Engineer: The target is a dehydratase from an unclassified Nocardioides: MIAADLAPGAVLSLECPTITRTALALYAGASGDHNPVHIDIDACRAVGIDDVFAHGMLSMAYLGRLLTDSFPQQSVRSFEVRFTAITPVNASPTCHATVTDVEDGHAHLDLSVQLPDGTETLRGRAVVSLP

The starting minibinder is: QKLRFEFYAPPDPDGSLFSLFDLLVKFMRKLLKSGNPAASPFSFWLDVTVSLTYEGGNRFSIVPDPAPDFDFDDFDDDDDD

A model of the two together, with the target as the first chain:
């Protein structure tokens, strides 16, 4: 939970665990998303893709973790994302939430997920209510 | 006619039992059981928007908004052989 002094420009972040092949296998089982491009390197290569890559929804889930690590779940009034690039296997993404405005007891957040090379894999927005 | 999925998420004020991570996992399970085309095998989910909204009463709704399919054949990065 975050202190009450959120102001425009403040950045909240979460360094995701490395997204290993084991992590993808476990996430595939938990989510039910068994798309072979996340699991089976031979299926990837049959269609010209060098290796498996992460489910996009895993990155949204990590942004969700950042939000509920920082705010109570009921405070998250809206949370919207768009998927903008593929996350390779063994990536170590970082989630960011930047306060853009604080108004009427709500903080407005710009969200992103970035790879270490600067590639943005996910962009979004959230609105959270403040105490 | 967007698909809309609703979830109950009880209060967890110290954050020890619940996260939006878990809610989004449940969303995926529901979406895939619904037969929604956005869960197609080999879809990369690029340019898809997912919106989560608090509905009050410890309820949340999640709406996927699939974009046109992304054509990976355009990723010809190689040279000459």
């Amino acid at each position: 939970m975050i202190a009450a002094d959120l102001a425009p420009g403040a950045v909240l972040s979460l360094e995701c665990p490395t997204i290993t092949r084991t992590a993808l296998a476990l996430y595939a089982g938990a989510s039910g998303d068994h798309n072979p491009v996340h699991i089976d390197i031979d299926a990837c290569r049959a269609v010209g893709i060098d290796d498996v890559f992460a489910h996009g929804m895993l990155s949204m889930a990590y942004l969700g973790r950042l939000l509920t690590d920082s705010f109570p779940q009921q405070s998250v009034r809206s949370f919207e994302v768009r998927f903008t690039a593929i996350t390779p296997v063994n990536a170590s993404p970082t989630c960011h939430a930047t306060v853009t405005d604080v108004e009427d007891g709500h903080a407005h957040l710009d969200l992103s997920v970035q790879l270490p090379d600067g590639t943005e894999t996910l962009r979004g927005r959230a609105v959270v209510s403040l105490p | 006619q967007k698909l809309r999925f609703e979830f109950y998420a009880p209060p967890d004020p110290d954050g020890s039992l619940f996260s939006l991570f878990d809610l989004l996992v449940k969303f995926m399970r529901k979406l895939l059981k619904s037969g929604n085309p956005a869960a197609s095998p080999f879809s990369f989910w690029l340019d898809v928007t997912v919106s989560l909204t608090y509905e009050g009463g410890n309820r949340f709704s999640i709406v996927p908004d699939p974009a046109p399919d992304f054509d990976f054949d355009d990723f010809d990065d190689d040279d000459d052989d």

Analyst: Every structure and outcome here is computationally predicted and judged at the interface, not measured.

Engineer: In the starting binder, our first template, V25 rests on target A30 and S51 on target E80. Binder R29 hydrogen-bonds to the backbone of target G29 and A30 and touches S31. Does V25I+R29L+S51Y leave predicted affinity intact?

Analyst: No, predicted affinity drops sharply, and no reliable complex emerges. Leucine cannot make arginine's side-chain hydrogen bonds, which may contribute, but no swap is isolated.

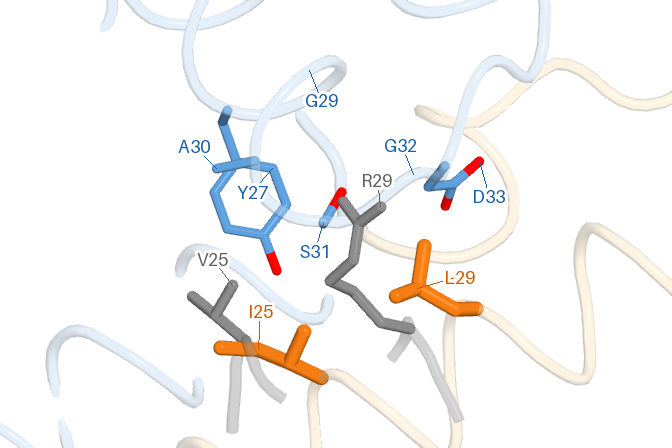
Binder swaps R29L and V25I near target G29, A30 and S31, with old side chains gray, new ones orange and target residues blue. Dashes in these pictures mark polar contacts in a single prediction; the text counts only contacts that most of the models share.

Engineer: Binder loop residue F44 lies against target I49 and F53, and its neighbor W45 against target M57 and F83. Does F44Y+W45F reduce predicted binding?

Analyst: Yes, greatly, and the binder's placement becomes uncertain. Both residues stay aromatic, but an added hydroxyl or a smaller ring may fit this greasy surface poorly.

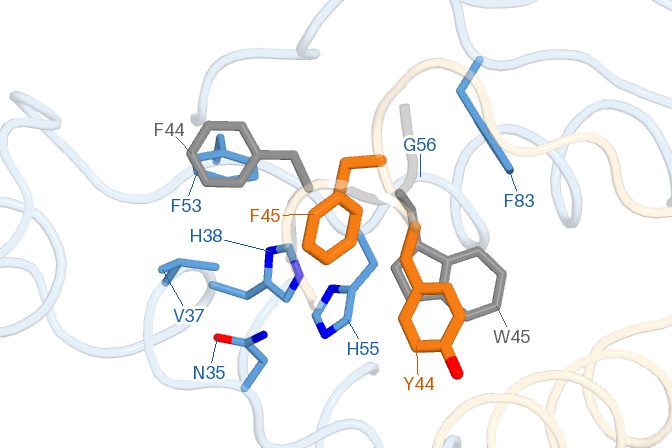
Binder swaps W45F and F44Y near target V37, F53 and F83.

Engineer: On the binder's strands, T49 touches target E80, and F60 grazes target Q73 and V76. Does T49F+F60H tighten or loosen the modelled complex?

Analyst: It loosens it severely, leaving no trustworthy pose. The modest original contacts don't explain so large a loss.

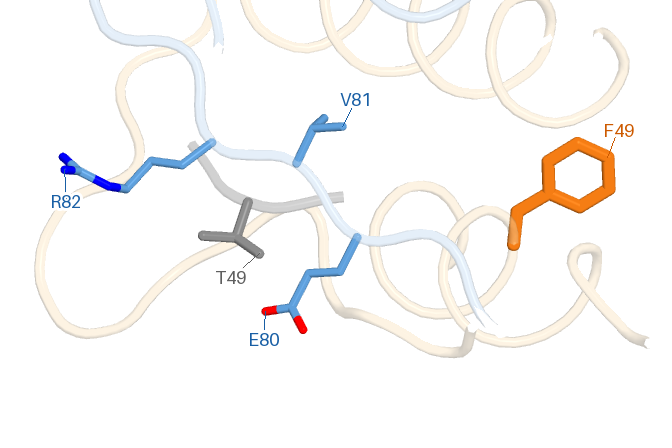
Binder swap T49F near target E80, V81 and R82.

Engineer: Binder helix residue M28 touches target M57, the backbone of binder S43 hydrogen-bonds to target N35, and binder S51 meets target E80. Does M28H+S43D+S51T reduce the predicted hold on the target?

Analyst: No, the predicted hold becomes firmer, and this mutant becomes the template. H28 hydrogen-bonds to target Y27 and D33 and nestles against S31, H55 and M57. Binder D43 only brushes target N35 and H38, while T51 still meets target E80. Histidine plausibly suits this partly polar pocket better than methionine, though the swaps share the credit.

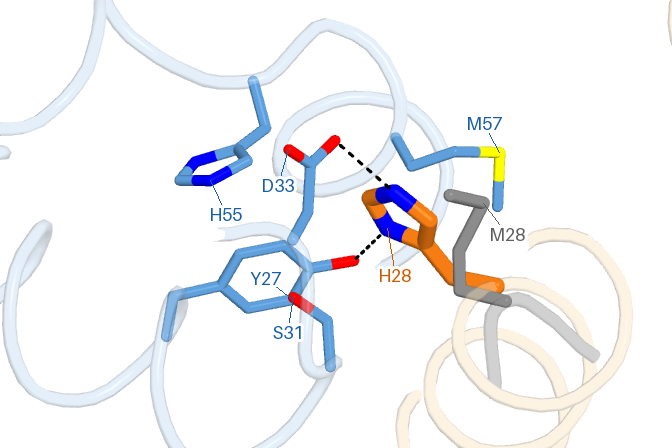
Binder swap M28H among target Y27, S31, D33, H55 and M57.

Engineer: Binder S19 skims target R65 and T68, while L24, on the binder helix, sits against target M57, M60 and A61. Does S19A+L24Q leave predicted affinity intact?

Analyst: No, predicted affinity falls steeply, with no dependable pose. A likely cost is burying glutamine's polar amide in a nonpolar patch.

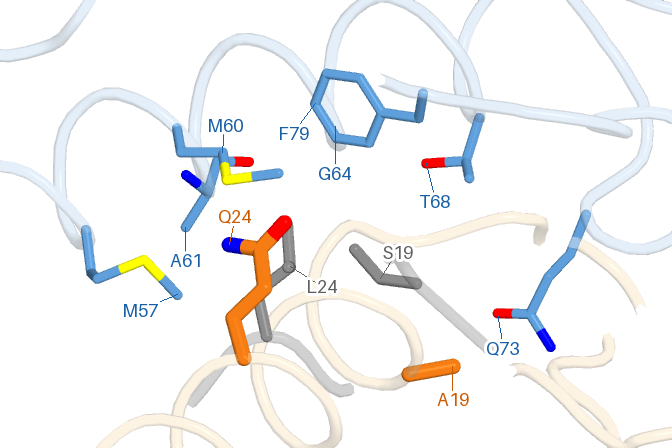
Binder swaps L24Q and S19A near target M57, M60, A61 and T68.

Engineer: Binder L24 occupies that same patch, and binder D43 lightly touches target N35 and H38. Does L24Y+D43F reduce predicted binding?

Analyst: Yes, by a lot. Y24 keeps target M60 and A61 but loses M57, and F43 finds no stable partner. Binder F18 leaves target Q73, and binder L20 loses target L67 and its backbone bond to T68. Tyrosine's bulk may displace the helix.

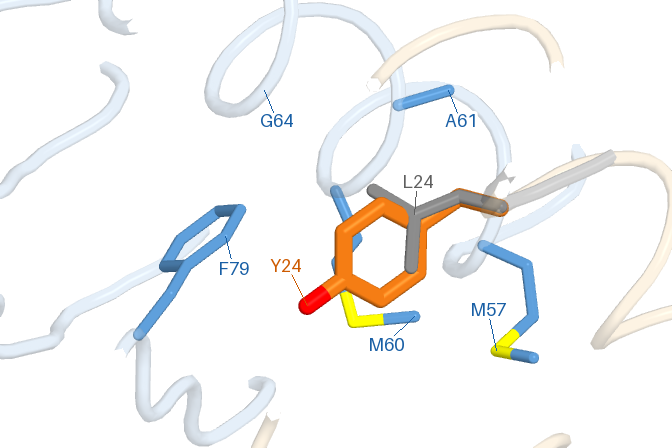
Binder swap L24Y near target M57, M60, A61 and F79.

Engineer: Binder helix residue F21 covers target L58, A61, Y62 and R65. In the binder loop, D43 skims target N35 and H38, and W45 contacts target M57 and F83. Does F21E+D43G+W45A tighten or loosen the modelled complex?

Analyst: Neither; it is about unchanged, so the template stays. E21 touches target A61 and forms a salt bridge with R65, G43 makes a backbone hydrogen bond with target G56, and A45 scarcely reaches target F83. New polar bonds may offset the lost packing.

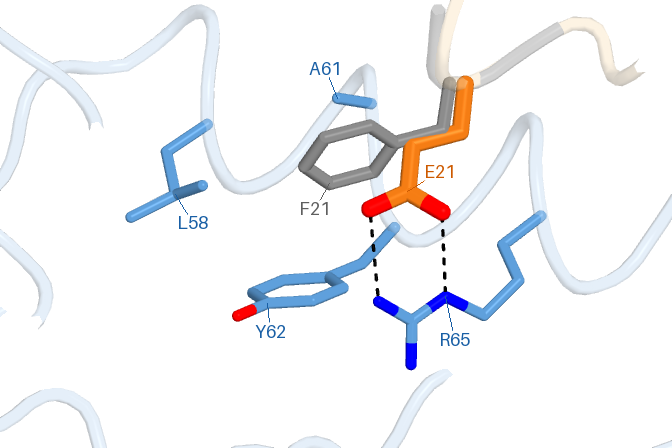
Binder swap F21E near target L58, A61, Y62 and R65.

Engineer: Binder S19 grazes target R65 and T68, and binder R29 bonds to the backbone of target G29 and A30. Binder D47 has a salt bridge to target R82 and a backbone bond to F83. Does S19Y+R29Q+D47T weaken the predicted hold?

Analyst: Yes, drastically, and the binder has no convincing placement. Shortening the arginine, removing the salt bridge or crowding in a tyrosine could each contribute.

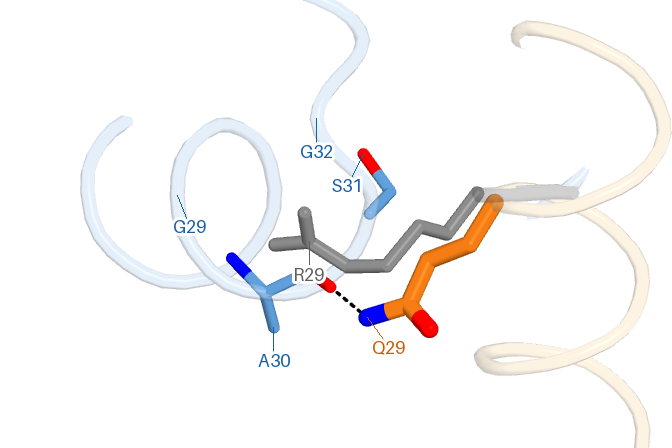
Binder swap R29Q near target G29, A30, S31 and G32.

Engineer: The backbone of binder P10 bonds to target Q73, and binder L46 lies along target T84 and A85. Binder L52 meets target F79 through both backbone and side chain. Does P10R+L46F+L52K preserve predicted affinity?

Analyst: No, predicted affinity plunges, with no credible complex. Lysine's charge beside the ring of target F79 is one possible cause, though either loop swap could matter too.

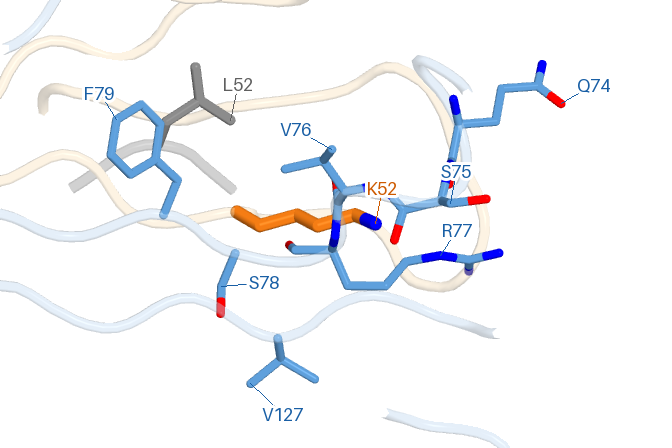
Binder swap L52K near target V76, R77 and F79.

Engineer: Binder helix residue L32 touches target D33, and binder F60 just reaches target Q73 and V76. Does L32M+F60Y reduce predicted binding?

Analyst: No, predicted binding increases, and both swaps join the template. M32 contacts target G32 and D33, and Y60 hydrogen-bonds to the backbone of target Q73. Binder L24 also gains target F79, and binder F44 gains target I86. Tyrosine's hydroxyl and methionine's flexibility may both help.

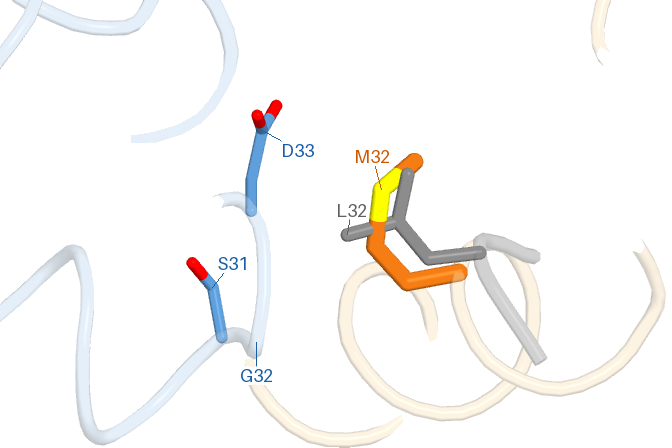
Binder swap L32M near target S31, G32 and D33.

Engineer: Binder V25 rests on target A30, F42 grazes target V47, and W45 leans on target M57 and F83. Does V25T+F42V+W45A tighten or loosen the modelled complex?

Analyst: It loosens it. T25 touches target Y27 and A30, but V42 and A45 make only glancing contact, and binder F44 loses target I86. Binder D43 bonds to target H38 yet approaches the like-charged target D33. Shrinking both aromatics may let the loop shift unfavorably.

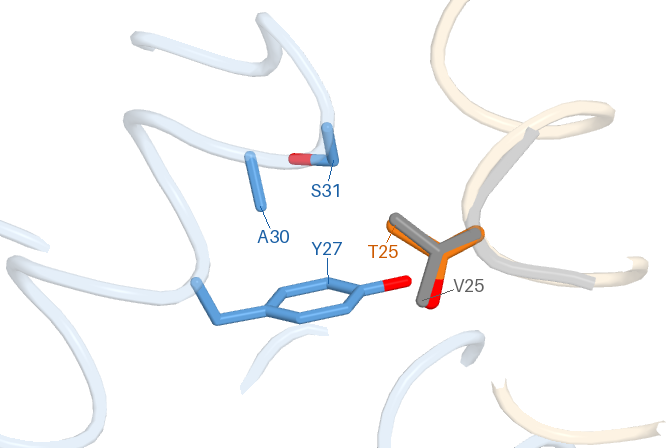
Binder swap V25T near target Y27, A30 and S31.

Engineer: Binder F18 touches target Q73, while D77 and D81, in the binder's acidic tail, have no lasting target contact. Does F18A+D77F+D81Q reduce the predicted hold?

Analyst: No, it is essentially unaffected, and the template stays. None of the new residues engages steadily, and binder L20 loses target L67. Binder A9 and Y60 gain hydrogen bonds to target Q73, and binder P11 meets target Q74, perhaps compensating.

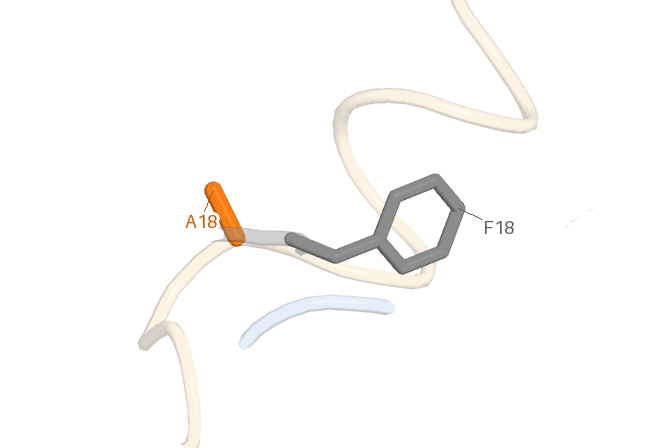
Binder swap F18A, with no target residue close enough to draw.

Engineer: Binder F18 meets target Q73, W45 meets target M57 and F83, and P66 has no steady target partner. Does F18K+W45A+P66F leave predicted affinity intact?

Analyst: Yes, it is about the same, so the swaps aren't kept. K18 skims target T68, while A45 and F66 make no lasting contact. Binder A9 and P11 again pick up target Q73 and Q74. The rings of binder F18 and W45 appear dispensable here.

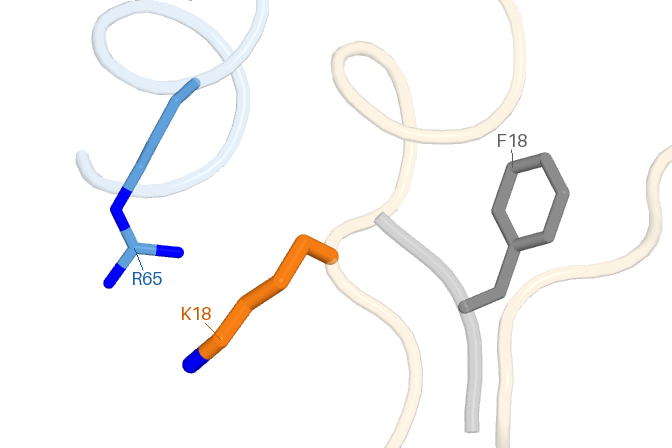
Binder swap F18K near target R65.

Engineer: Binder D47 pairs with target R82 and F83, L52 pairs with target F79, and D81 has no steady target contact. Does D47G+L52M+D81Q reduce predicted binding?

Analyst: No, predicted binding holds, with no change of template. G47 loses the salt bridge but keeps the backbone bond to target F83, and M52 preserves packing and backbone bonding with target F79. This suggests that strand pairing matters more than that salt bridge.

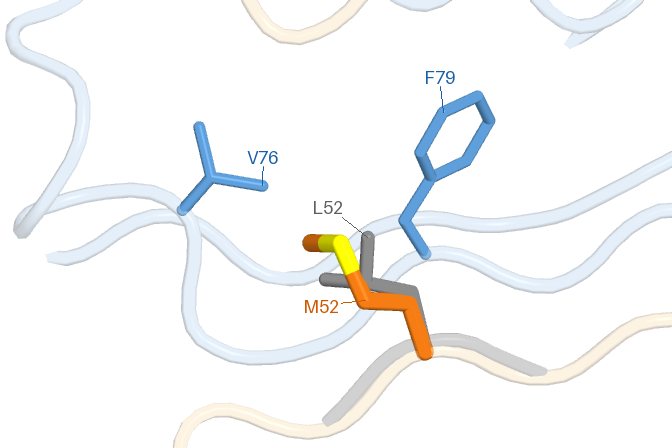
Binder swap L52M near target V76 and F79.

Engineer: With binder F18 on target Q73 and binder D81 unengaged, does F18A+D81Q alone tighten or loosen the modelled complex?

Analyst: Neither, and the template stands. This time A18 touches target Q73, and binder A9, P11 and Y60 again gain contacts nearby. The outcome is similar with or without D77F, so that swap seems to matter little.

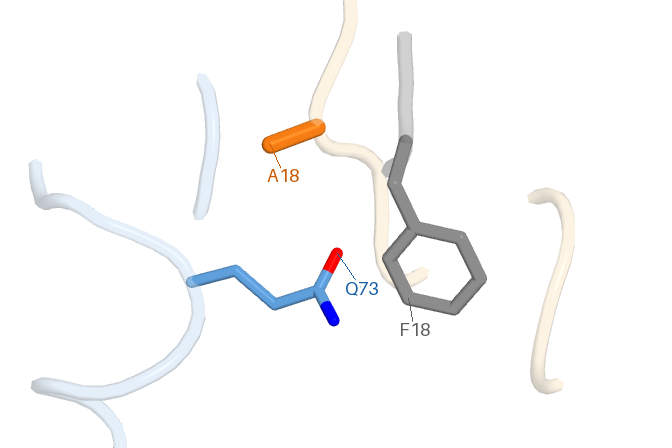
Binder swap F18A near target Q73.

Engineer: Binder L24 contacts target M57, M60, A61 and F79, and binder R29 bonds to target G29 and A30. Binder V50 lies against target M60 and F83 and pairs with V81. Does L24I+R29H+V50E weaken the predicted hold?

Analyst: Yes, severely. I24 loses target M57 and F79, and H29 trades arginine's hydrogen bonds for a backbone bond with target S31. E50 stays paired but puts a carboxylate among target M57, M60, V81 and F83, where shedding water is probably costly.

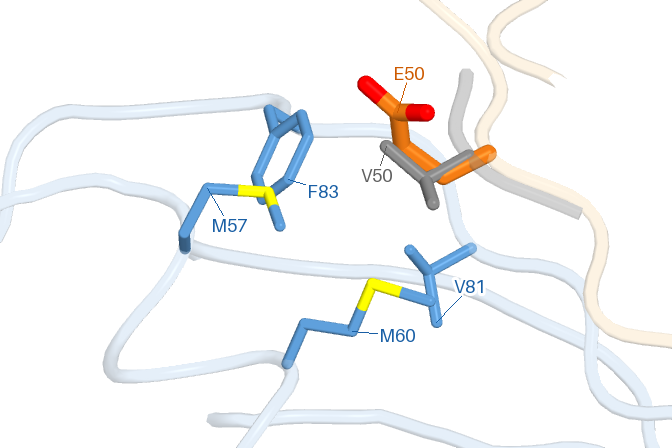
Binder swap V50E among target M57, M60, V81 and F83.

Engineer: Binder F5 has no steady target contact, F42 brushes target V47, and V48 both touches target F83 and bonds to its backbone. Does F5V+F42V+V48P leave predicted affinity intact?

Analyst: No, predicted affinity drops a long way. P48 keeps a backbone bond but loses the packing, and neither new valine engages. Binder L24, F44 and W45 lose target F79, F53 and M57, respectively. Proline may distort the strand, or the smaller residues may unsettle the binder's fold.

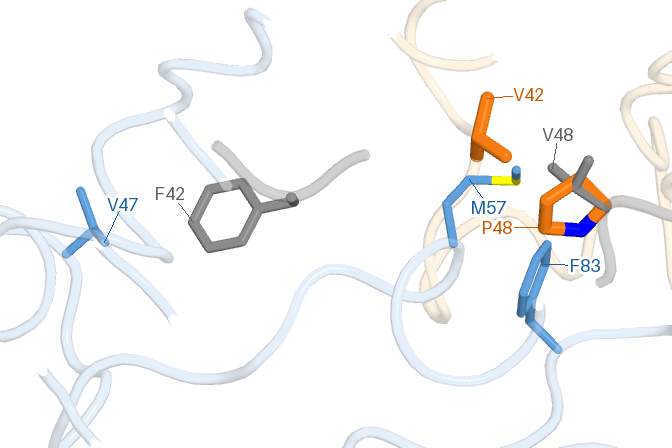
Binder swaps V48P and F42V near target V47, M57 and F83.

Engineer: Binder H28 hydrogen-bonds to target Y27 and D33, L46 lies on target T84 and A85, and T49 meets target E80. Does H28Q+L46N+T49W reduce predicted binding?

Analyst: Yes, heavily. Q28 keeps the hydrogen bonds but loses packing against target D33 and H55. N46 only skims target R82 and F83, while W49 spreads over target E80, V81 and R82. Binder D47 loses its backbone bond to target F83, so disturbed strand pairing may add to a poorer pocket fit.

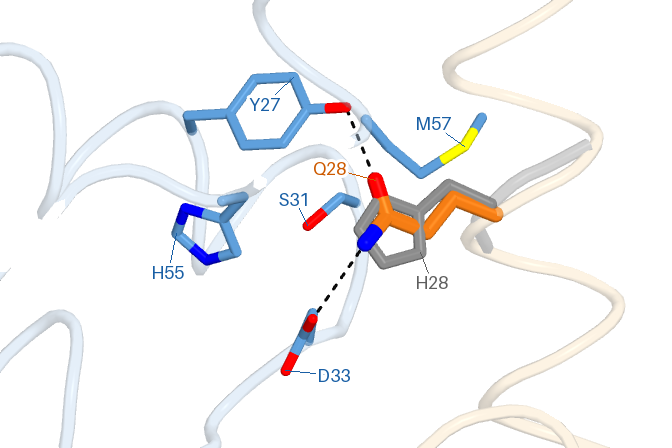
Binder swap H28Q among target Y27, S31, D33, H55 and M57.

Engineer: Which design comes out best overall?

Analyst: The template carrying M28H+L32M+S43D+S51T+F60Y, which has a confidently modelled interface and is predicted to bind far better than the start: QKLRFEFYAPPDPDGSLFSLFDLLVKFHRKLMKSGNPAASPFDFWLDVTVTLTYEGGNRYSIVPDPAPDFDFDDFDDDDDD

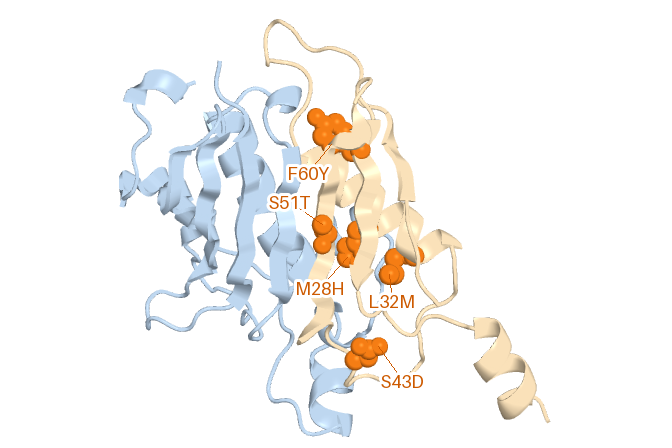
The whole final complex, with the target pale blue, the binder pale orange and side chains that differ from the start as orange spheres.

Engineer: What does this target want from a binder?

Analyst: The predictions favor a helix that lays nonpolar L20, F21 and L24 on the target surface from M57 to T68 and on F79. Further along, they favor binder H28 bonding to target Y27 and D33, R29 reaching the target backbone, and M32 over target G32 and D33.

They also favor a binder strand, from position 47 to 54, paired with the backbone of target R77, F79, V81 and F83, with nonpolar side chains at binder positions 48, 50 and 52. Binder F44 and L46 add hydrophobic loop contacts, and Y60 bonds to target Q73.

Binder positions 18, 21, 43, 45 and 47 and the tail accept some changes, as position 52 accepts methionine. Although the swaps come in groups, the predictions argue against replacing binder L24 or R29, placing charge at 50 or 52, adding bulky aromatics at 49, or putting proline at 48.